User: The target is an ArsR family transcriptional regulator from Eubacteriales.

Target sequence: MADKEFLLYLQECFDRCKPIFIALGDEVRLAIITALARTALTGPPPDPSHPKGLSVKEITNTTRLSRPAISHHLKILKNAGLVDSVQTGTSNIYHLTFDPSIEMLYKLSAALYEIRKESEAAAPFAPAEKFIV

Starting minibinder: SLTPEEREELKRKVRELIDLARERIERGEMTRGERMEIHVILSVLANRAGDPDLIRRVDELRRLIERQ

Structure prediction before any mutation:
């Protein structure tokens, strides 16, 4: 049974994470985030002089979009708190970043999974994508 | 919204990312914060793809993280 306190907690978590979900509603921004995630998972261990990320040129090559279009999307992602940049030499390296809200987002994902699992056991219906749109 | 082709491409990419993340976590190559960050990203991506199998796999990854 999900009591009122748990449901209110979920609503607060969703409201605080809503800008992130909106920023990830675009296919180009999904492609950028996917590329940055792959880089973080396949790169060497963290090194202050070689951050785990991609330059705008590297992101452009991966997504096949023009540089101005990529820069526009990176600004949106940065304003949503999903990426940040570090200057290394003459290049700006963009990388995934989650501010102090990361634990709340992590707990929200676990709670949403449990709700979906309960719904599937009782009666299969609407997919979890309701939370993303 | 995603076209069918874009959705299949996303599913393929998310599956690869889940496998990469699991491998690095099992090798002890990620801090707890890094594990939480990547799990949040994978959760969003798996739900955007609308694939129940991927969503379940991301939750299995969460359980691995919490056993650490």
């Amino acid at each position: 049974m999900a009591d009122k306190e748990f449901l209110l907690y979920l609503q607060e978590c969703f409201d605080r994470c809503k800008p992130i979900f909106i920023a990830l509603g675009d296919e180009v921004r999904l492609a950028i985030i996917t590329a940055l995630a792959r880089t973080a998972l396949t790169g060497p261990p963290p090194d202050p002089s070689h951050p785990k990320g991609l330059s705008v040129k590297e992101i452009t090559n991966t997504t096949r979009l023009s540089r101005p279009a990529i820069s526009h999307h990176l600004k949106i992602l940065k304003n949503a708190g999903l990426v940040d940049s570090v200057q290394t030499g003459t290049s700006n390296i963009y990388h995934l970043t989650f501010d102090p809200s990361i634990e709340m987002l992590y707990k929200l994902s676990a709670a949403l999974y449990e709700i979906r699992k309960e719904s599937e056991a009782a009666a299969p219906f609407a997919p979890a994508e309701k939370f993303i749109v | 919204s995603l076209t069918p082709e874009e959705r299949e491409e996303l599913k393929r990419k998310v599956r690869e990312l889940i496998d990469l993340a699991r491998e690095r976590i099992e090798r002890g190559e990620m801090t707890r914060g890094e594990r939480m960050e990547i799990h949040v990203i994978l959760s969003v991506l798996a739900n955007r793809a609308g694939d129940p199998d991927l969503i379940r796999r991301v939750d299995e990854l969460r359980r691995l993280i919490e056993r650490q």

Expert: All structures and outcomes here are model predictions, untested by experiment.

User: What does R24S+E66I do?

Expert: Predicted binding is weaker, so the starting design remains the parent. Binder Arg24 lies against target Leu41 and hydrogen-bonds to the backbone of target Leu41 and Gly43. The short serine loses those bonds, the likely cost, since binder position 66 only grazes target Tyr106 either way.

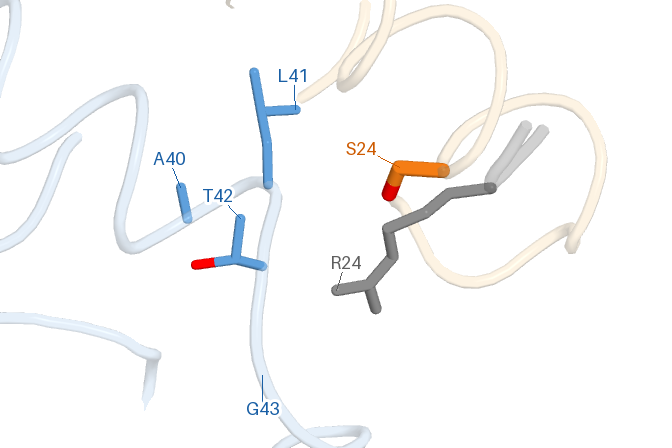
R24S near target Leu41 and Gly43, with the old side chain gray, the new one orange and target residues blue. These views use one predicted model apiece and draw its polar contacts as dashes; only those that persist from model to model count as bonds in the text.

User: And A21G+R24T?

Expert: This variant is a far poorer predicted binder, with no reliable placement on the target. In the parent, Ala21 and Arg24 both touch target Leu41. Glycine can loosen a helix and threonine lacks arginine's reach, so either could contribute.

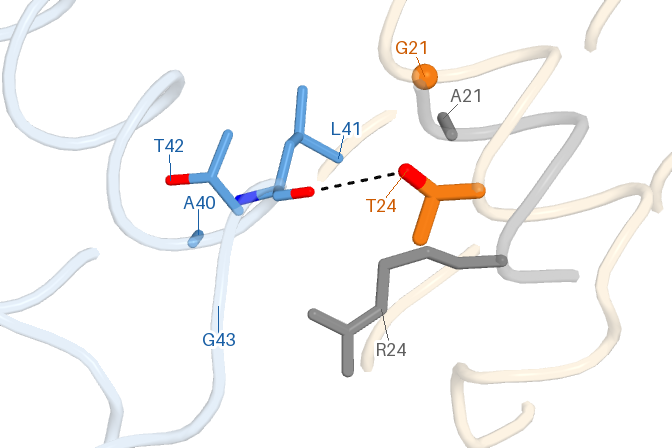
A21G+R24T beside target Leu41, Thr42 and Gly43.

User: What about I38N+I41V?

Expert: The calculation strongly disfavors it and finds no convincing pose. Binder Ile38 normally covers target Ala37 and Leu41, while binder Ile41 meets target Ile33. Making one polar and the other shorter probably undermines this hydrophobic patch.

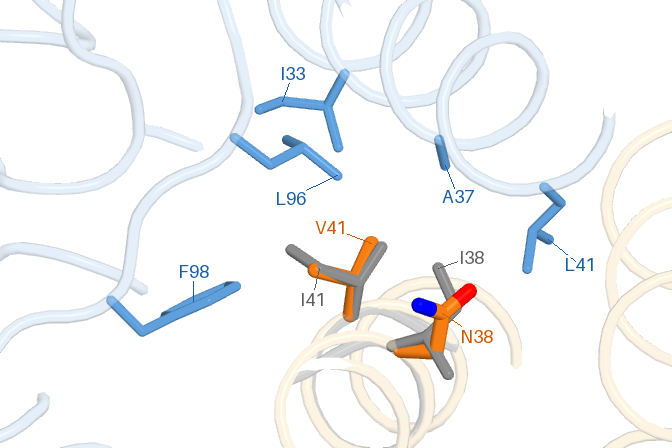
I38N+I41V overlaid on the parent's pose, near target Ile33, Ala37 and Leu41.

User: How does A21V+E37V fare?

Expert: Predicted affinity falls. Binder Val21 still touches target Leu41, and binder Val37 adds target Leu96 to its contacts with Phe98 and Ile102. However, binder Leu17 loses target Ala37, perhaps because the bulkier Val21 shifts the fit.

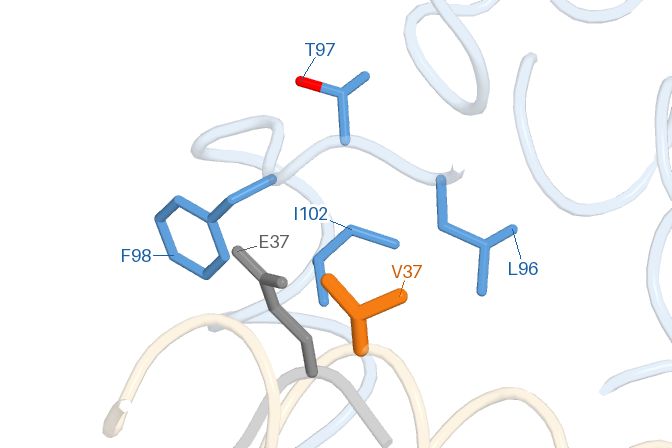
E37V with target Leu96, Phe98 and Ile102.

User: What happens with M30Y+R62M?

Expert: Computed binding drops sharply. Binder Tyr30 keeps target Leu41, and binder Met62 adds target Ser109 to Tyr106 and Ala110. Elsewhere, binder Asp59 gains a salt bridge to target Arg116, while binder Leu20 and Ile38 lose target Thr42 and Ala37, respectively. These mixed changes do not explain so large a drop.

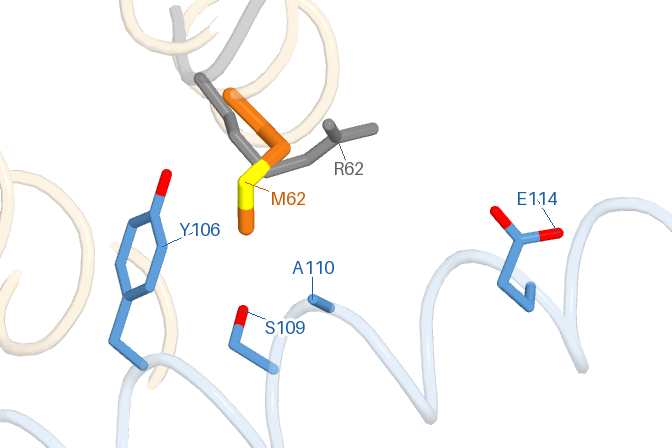
R62M beside target Tyr106, Ser109 and Ala110.

User: And E16A+L45V?

Expert: It is a poorer predicted binder. Alanine removes the salt bridge from binder Glu16 to target Arg38, a plausible cost. Binder Val45 rests against target Leu30, which leucine only brushed, but binder Leu20 and Ala21 lose their contacts with target Thr42 and Leu41.

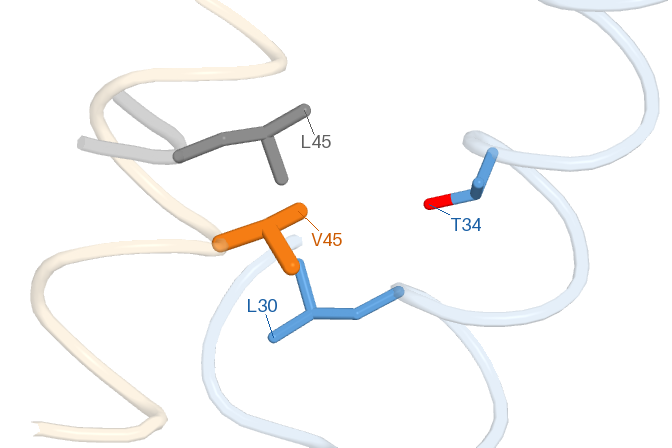
L45V near target Leu30 and Thr34.

User: What does L17I+I55F change?

Expert: Predicted binding weakens. Binder Leu17 spans target Thr34, Ala37, Arg38 and Leu41, whereas isoleucine keeps only Thr34, suggesting that shape matters beyond hydrophobicity. Binder position 55 also gives up target Tyr113 for a glancing contact with Arg116.

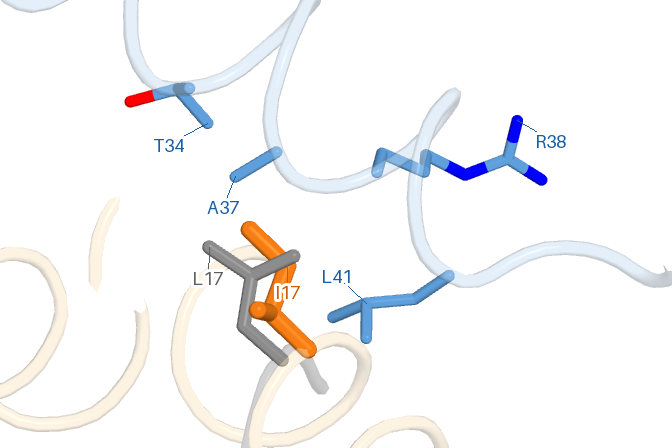
L17I facing target Thr34, Ala37, Arg38 and Leu41.

User: How about L45I+N47V?

Expert: Predicted affinity falls steeply, and no dependable pose emerges. The parent's Leu45 only skims target Leu30 and Thr34, and its Asn47 touches target Ile132. Such modest contacts explain little, though two new beta-branched residues might strain the binder's second helix.

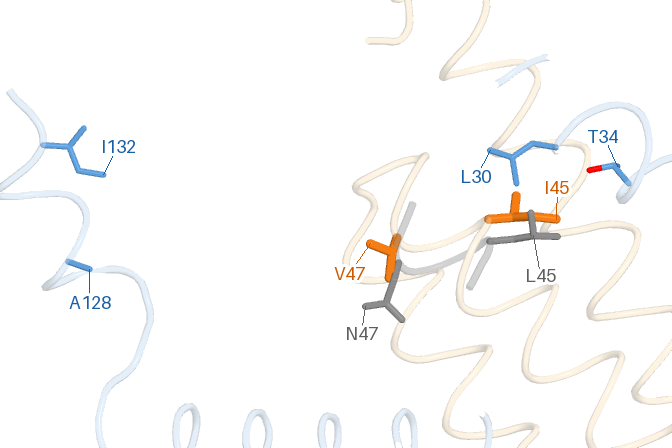
L45I+N47V with target Leu30, Thr34 and Ile132.

User: And E34D+E37D?

Expert: The calculation disfavors it. Both side chains keep their charge but shorten. Binder position 34 trades a faint contact with target Pro46 for Phe98, while position 37 keeps target Phe98 but loses Ile102. The lost reach may matter.

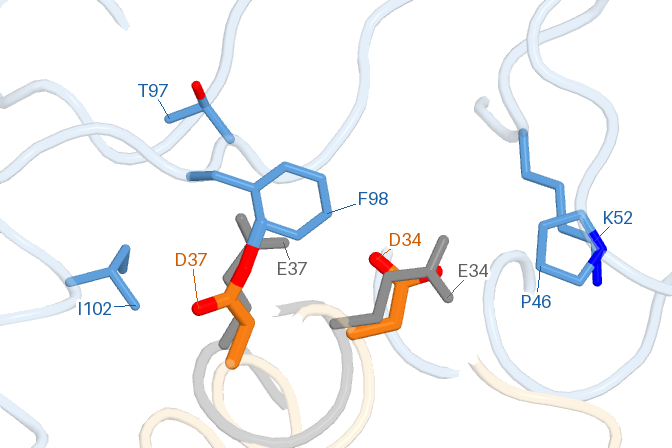
E34D+E37D near target Pro46, Phe98 and Ile102.

User: What comes of R62F+R63E?

Expert: Predicted binding is stronger, and this variant becomes the parent. Binder Phe62 keeps target Tyr106 and Ala110 and adds Tyr113, a natural partner for an aromatic ring. Binder Arg63 sat near the like charge of target Lys117; glutamate forms a salt bridge there and hydrogen-bonds to target Tyr113. Binder Asp59 also pairs with target Arg116. Both mutations plausibly help, but neither is tested alone.

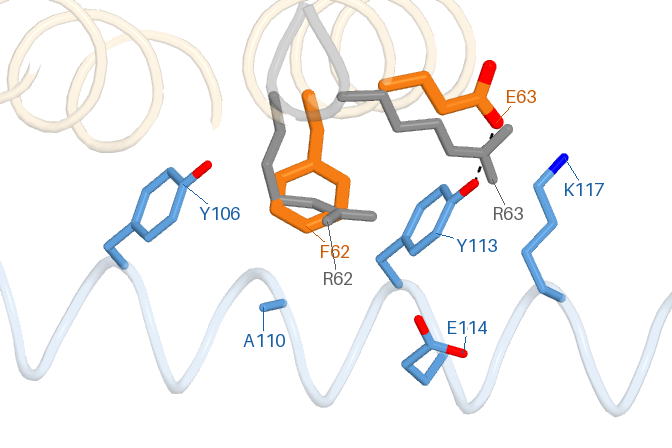
R62F+R63E with target Tyr106, Ala110, Tyr113 and Lys117.

User: On that parent, what does L45M+D59E do?

Expert: Computed binding goes far down. Binder Met45 settles against target Ile33 and Thr34, and binder Glu59 retains the salt bridge to target Arg116. Yet binder Glu63 loses its bridge to target Lys117, and binder Ile55 loses target Arg116. The longer acid may disturb its neighbors, though methionine could also be responsible.

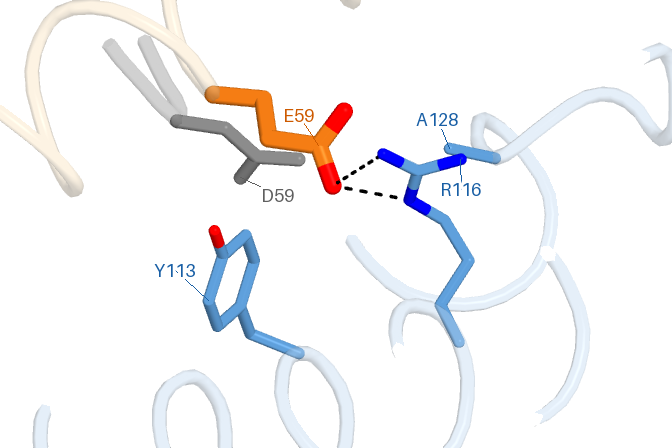
D59E beside target Tyr113 and Arg116.

User: And E6K+V40L?

Expert: Predicted affinity declines, even though binder Lys6 replaces a like-charge approach to target Glu27 with a salt bridge. Binder Leu40 keeps target Leu105 but loses Tyr106, and binder Leu17 loses target Thr34. Leucine may be too bulky at position 40.

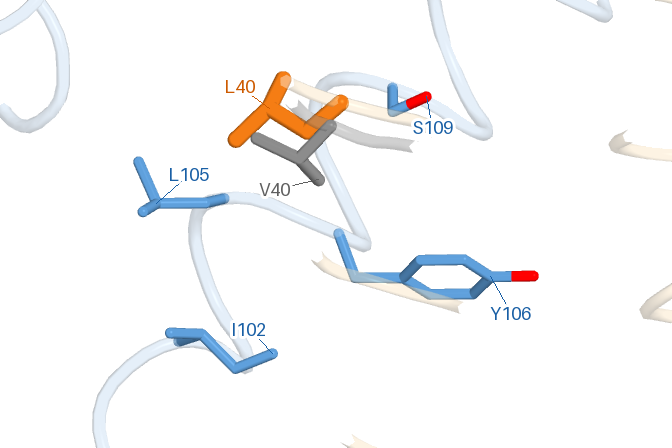
V40L among target Ile102, Leu105 and Tyr106.

User: What about L17Q+E63I?

Expert: It is a much poorer predicted binder and has no trustworthy pose. Glutamine puts a polar group where binder Leu17 met target Ala37 and Leu41. Isoleucine cannot make binder Glu63's bonds to target Tyr113 and Lys117. Either loss could be serious.

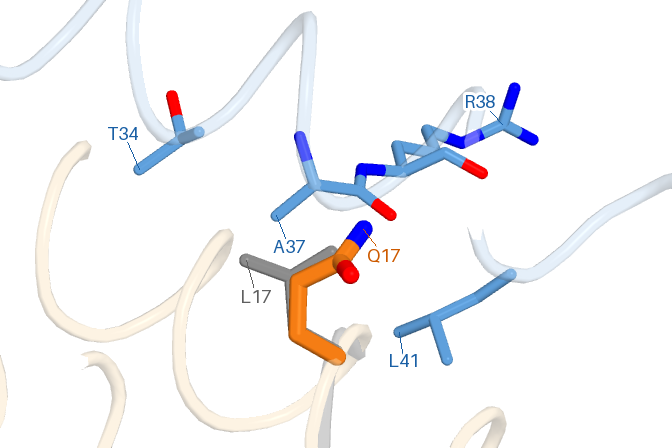
L17Q overlaid on the parent's pose, facing target Thr34, Ala37, Arg38 and Leu41.

User: How does K13E+V40A do?

Expert: The calculation favors it, making it the new parent. Binder Ala40 keeps target Leu105 and Tyr106, and binder Val44 now reaches Leu105 too, so the smaller residue may let the helix sit closer. Binder Glu13 loosens lysine's contact with target Thr34 and only brushes Arg38, though its charge could suit that arginine. The two effects cannot be separated.

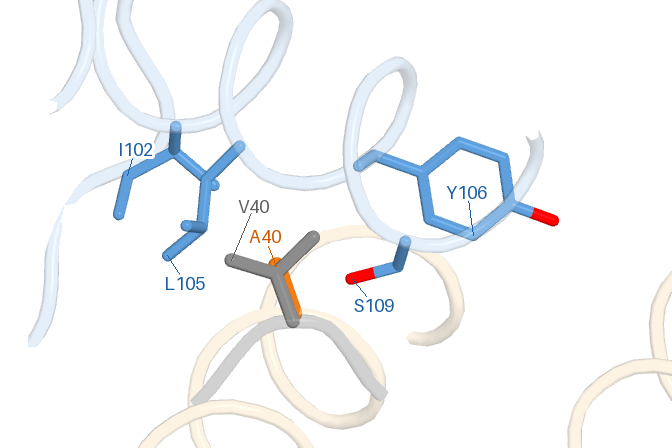
V40A next to target Leu105 and Tyr106.

User: And L10I+I65L?

Expert: Computed binding goes down. Binder position 10 loses faint contacts with target Leu30 and Thr34, while position 65 still just grazes target Tyr106. Binder Arg48 exchanges a hydrogen bond to the backbone of target Gly25 for a salt bridge with Glu27. No clear cause stands out.

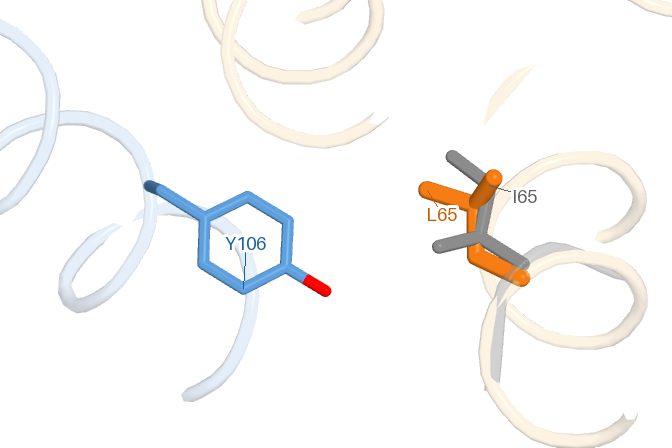
I65L near target Tyr106.

User: What does L2M+N47F do?

Expert: Predicted binding is essentially unchanged, so the parent stays. Binder Met2 loses target Leu30 and most of its contact with Glu27, while binder Phe47 sits more fully against target Ile132. These changes may cancel or simply matter little.

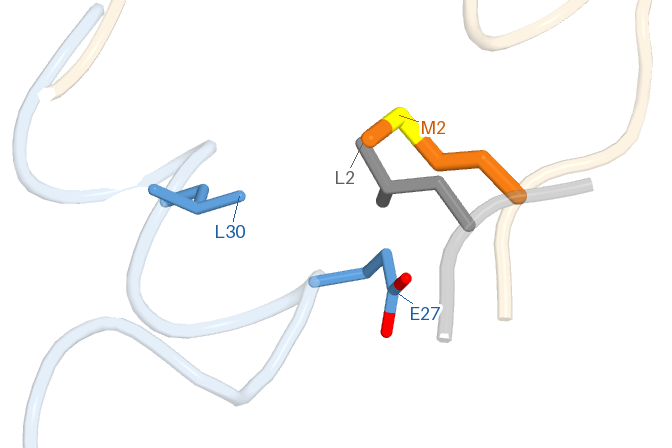
L2M near target Glu27 and Leu30.

User: Which design is best overall, and what does this target want?

Expert: The best carries K13E+V40A+R62F+R63E. It is a far better predicted binder than the starting design, with a confidently modelled interface.

Final sequence: SLTPEEREELKREVRELIDLARERIERGEMTRGERMEIHAILSVLANRAGDPDLIRRVDELFELIERQ

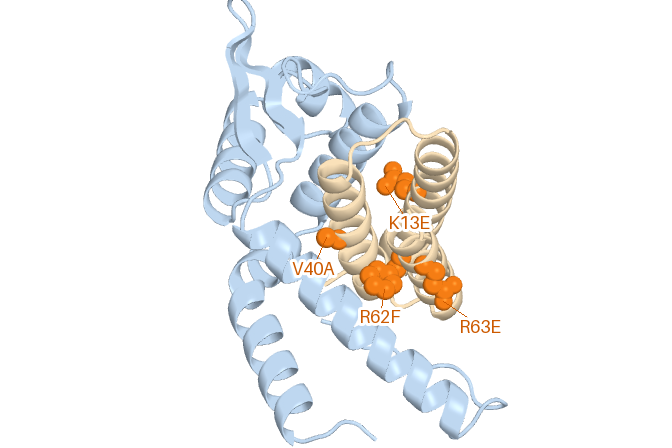
The final complex, with the target pale blue, the binder pale orange and side chains that differ from the start as orange spheres.

The predictions favor hydrophobic cover around target Ala37 and Leu41, supplied by binder Leu17, Leu20, Ala21, Met30 and Ile38. Beside that patch, they favor keeping binder Glu16 for target Arg38, Arg24 for the target's backbone, and the long Glu37 for target Phe98 and Ile102.

Along the target helix running through Leu105 to Lys117, they favor a small residue at binder position 40, an aromatic at 62 between target Tyr106 and Tyr113, and the acids Asp59 and Glu63 facing target Arg116 and Lys117.

Because the mutations come in pairs, individual preferences remain inferences. The calculation disfavors variants with polar residues at binder positions 17 or 38, a short side chain at 24, extra bulk at 40, or any tested replacement of Leu45. Even conservative swaps can accompany weaker predicted binding, and a new salt bridge does not guarantee a gain.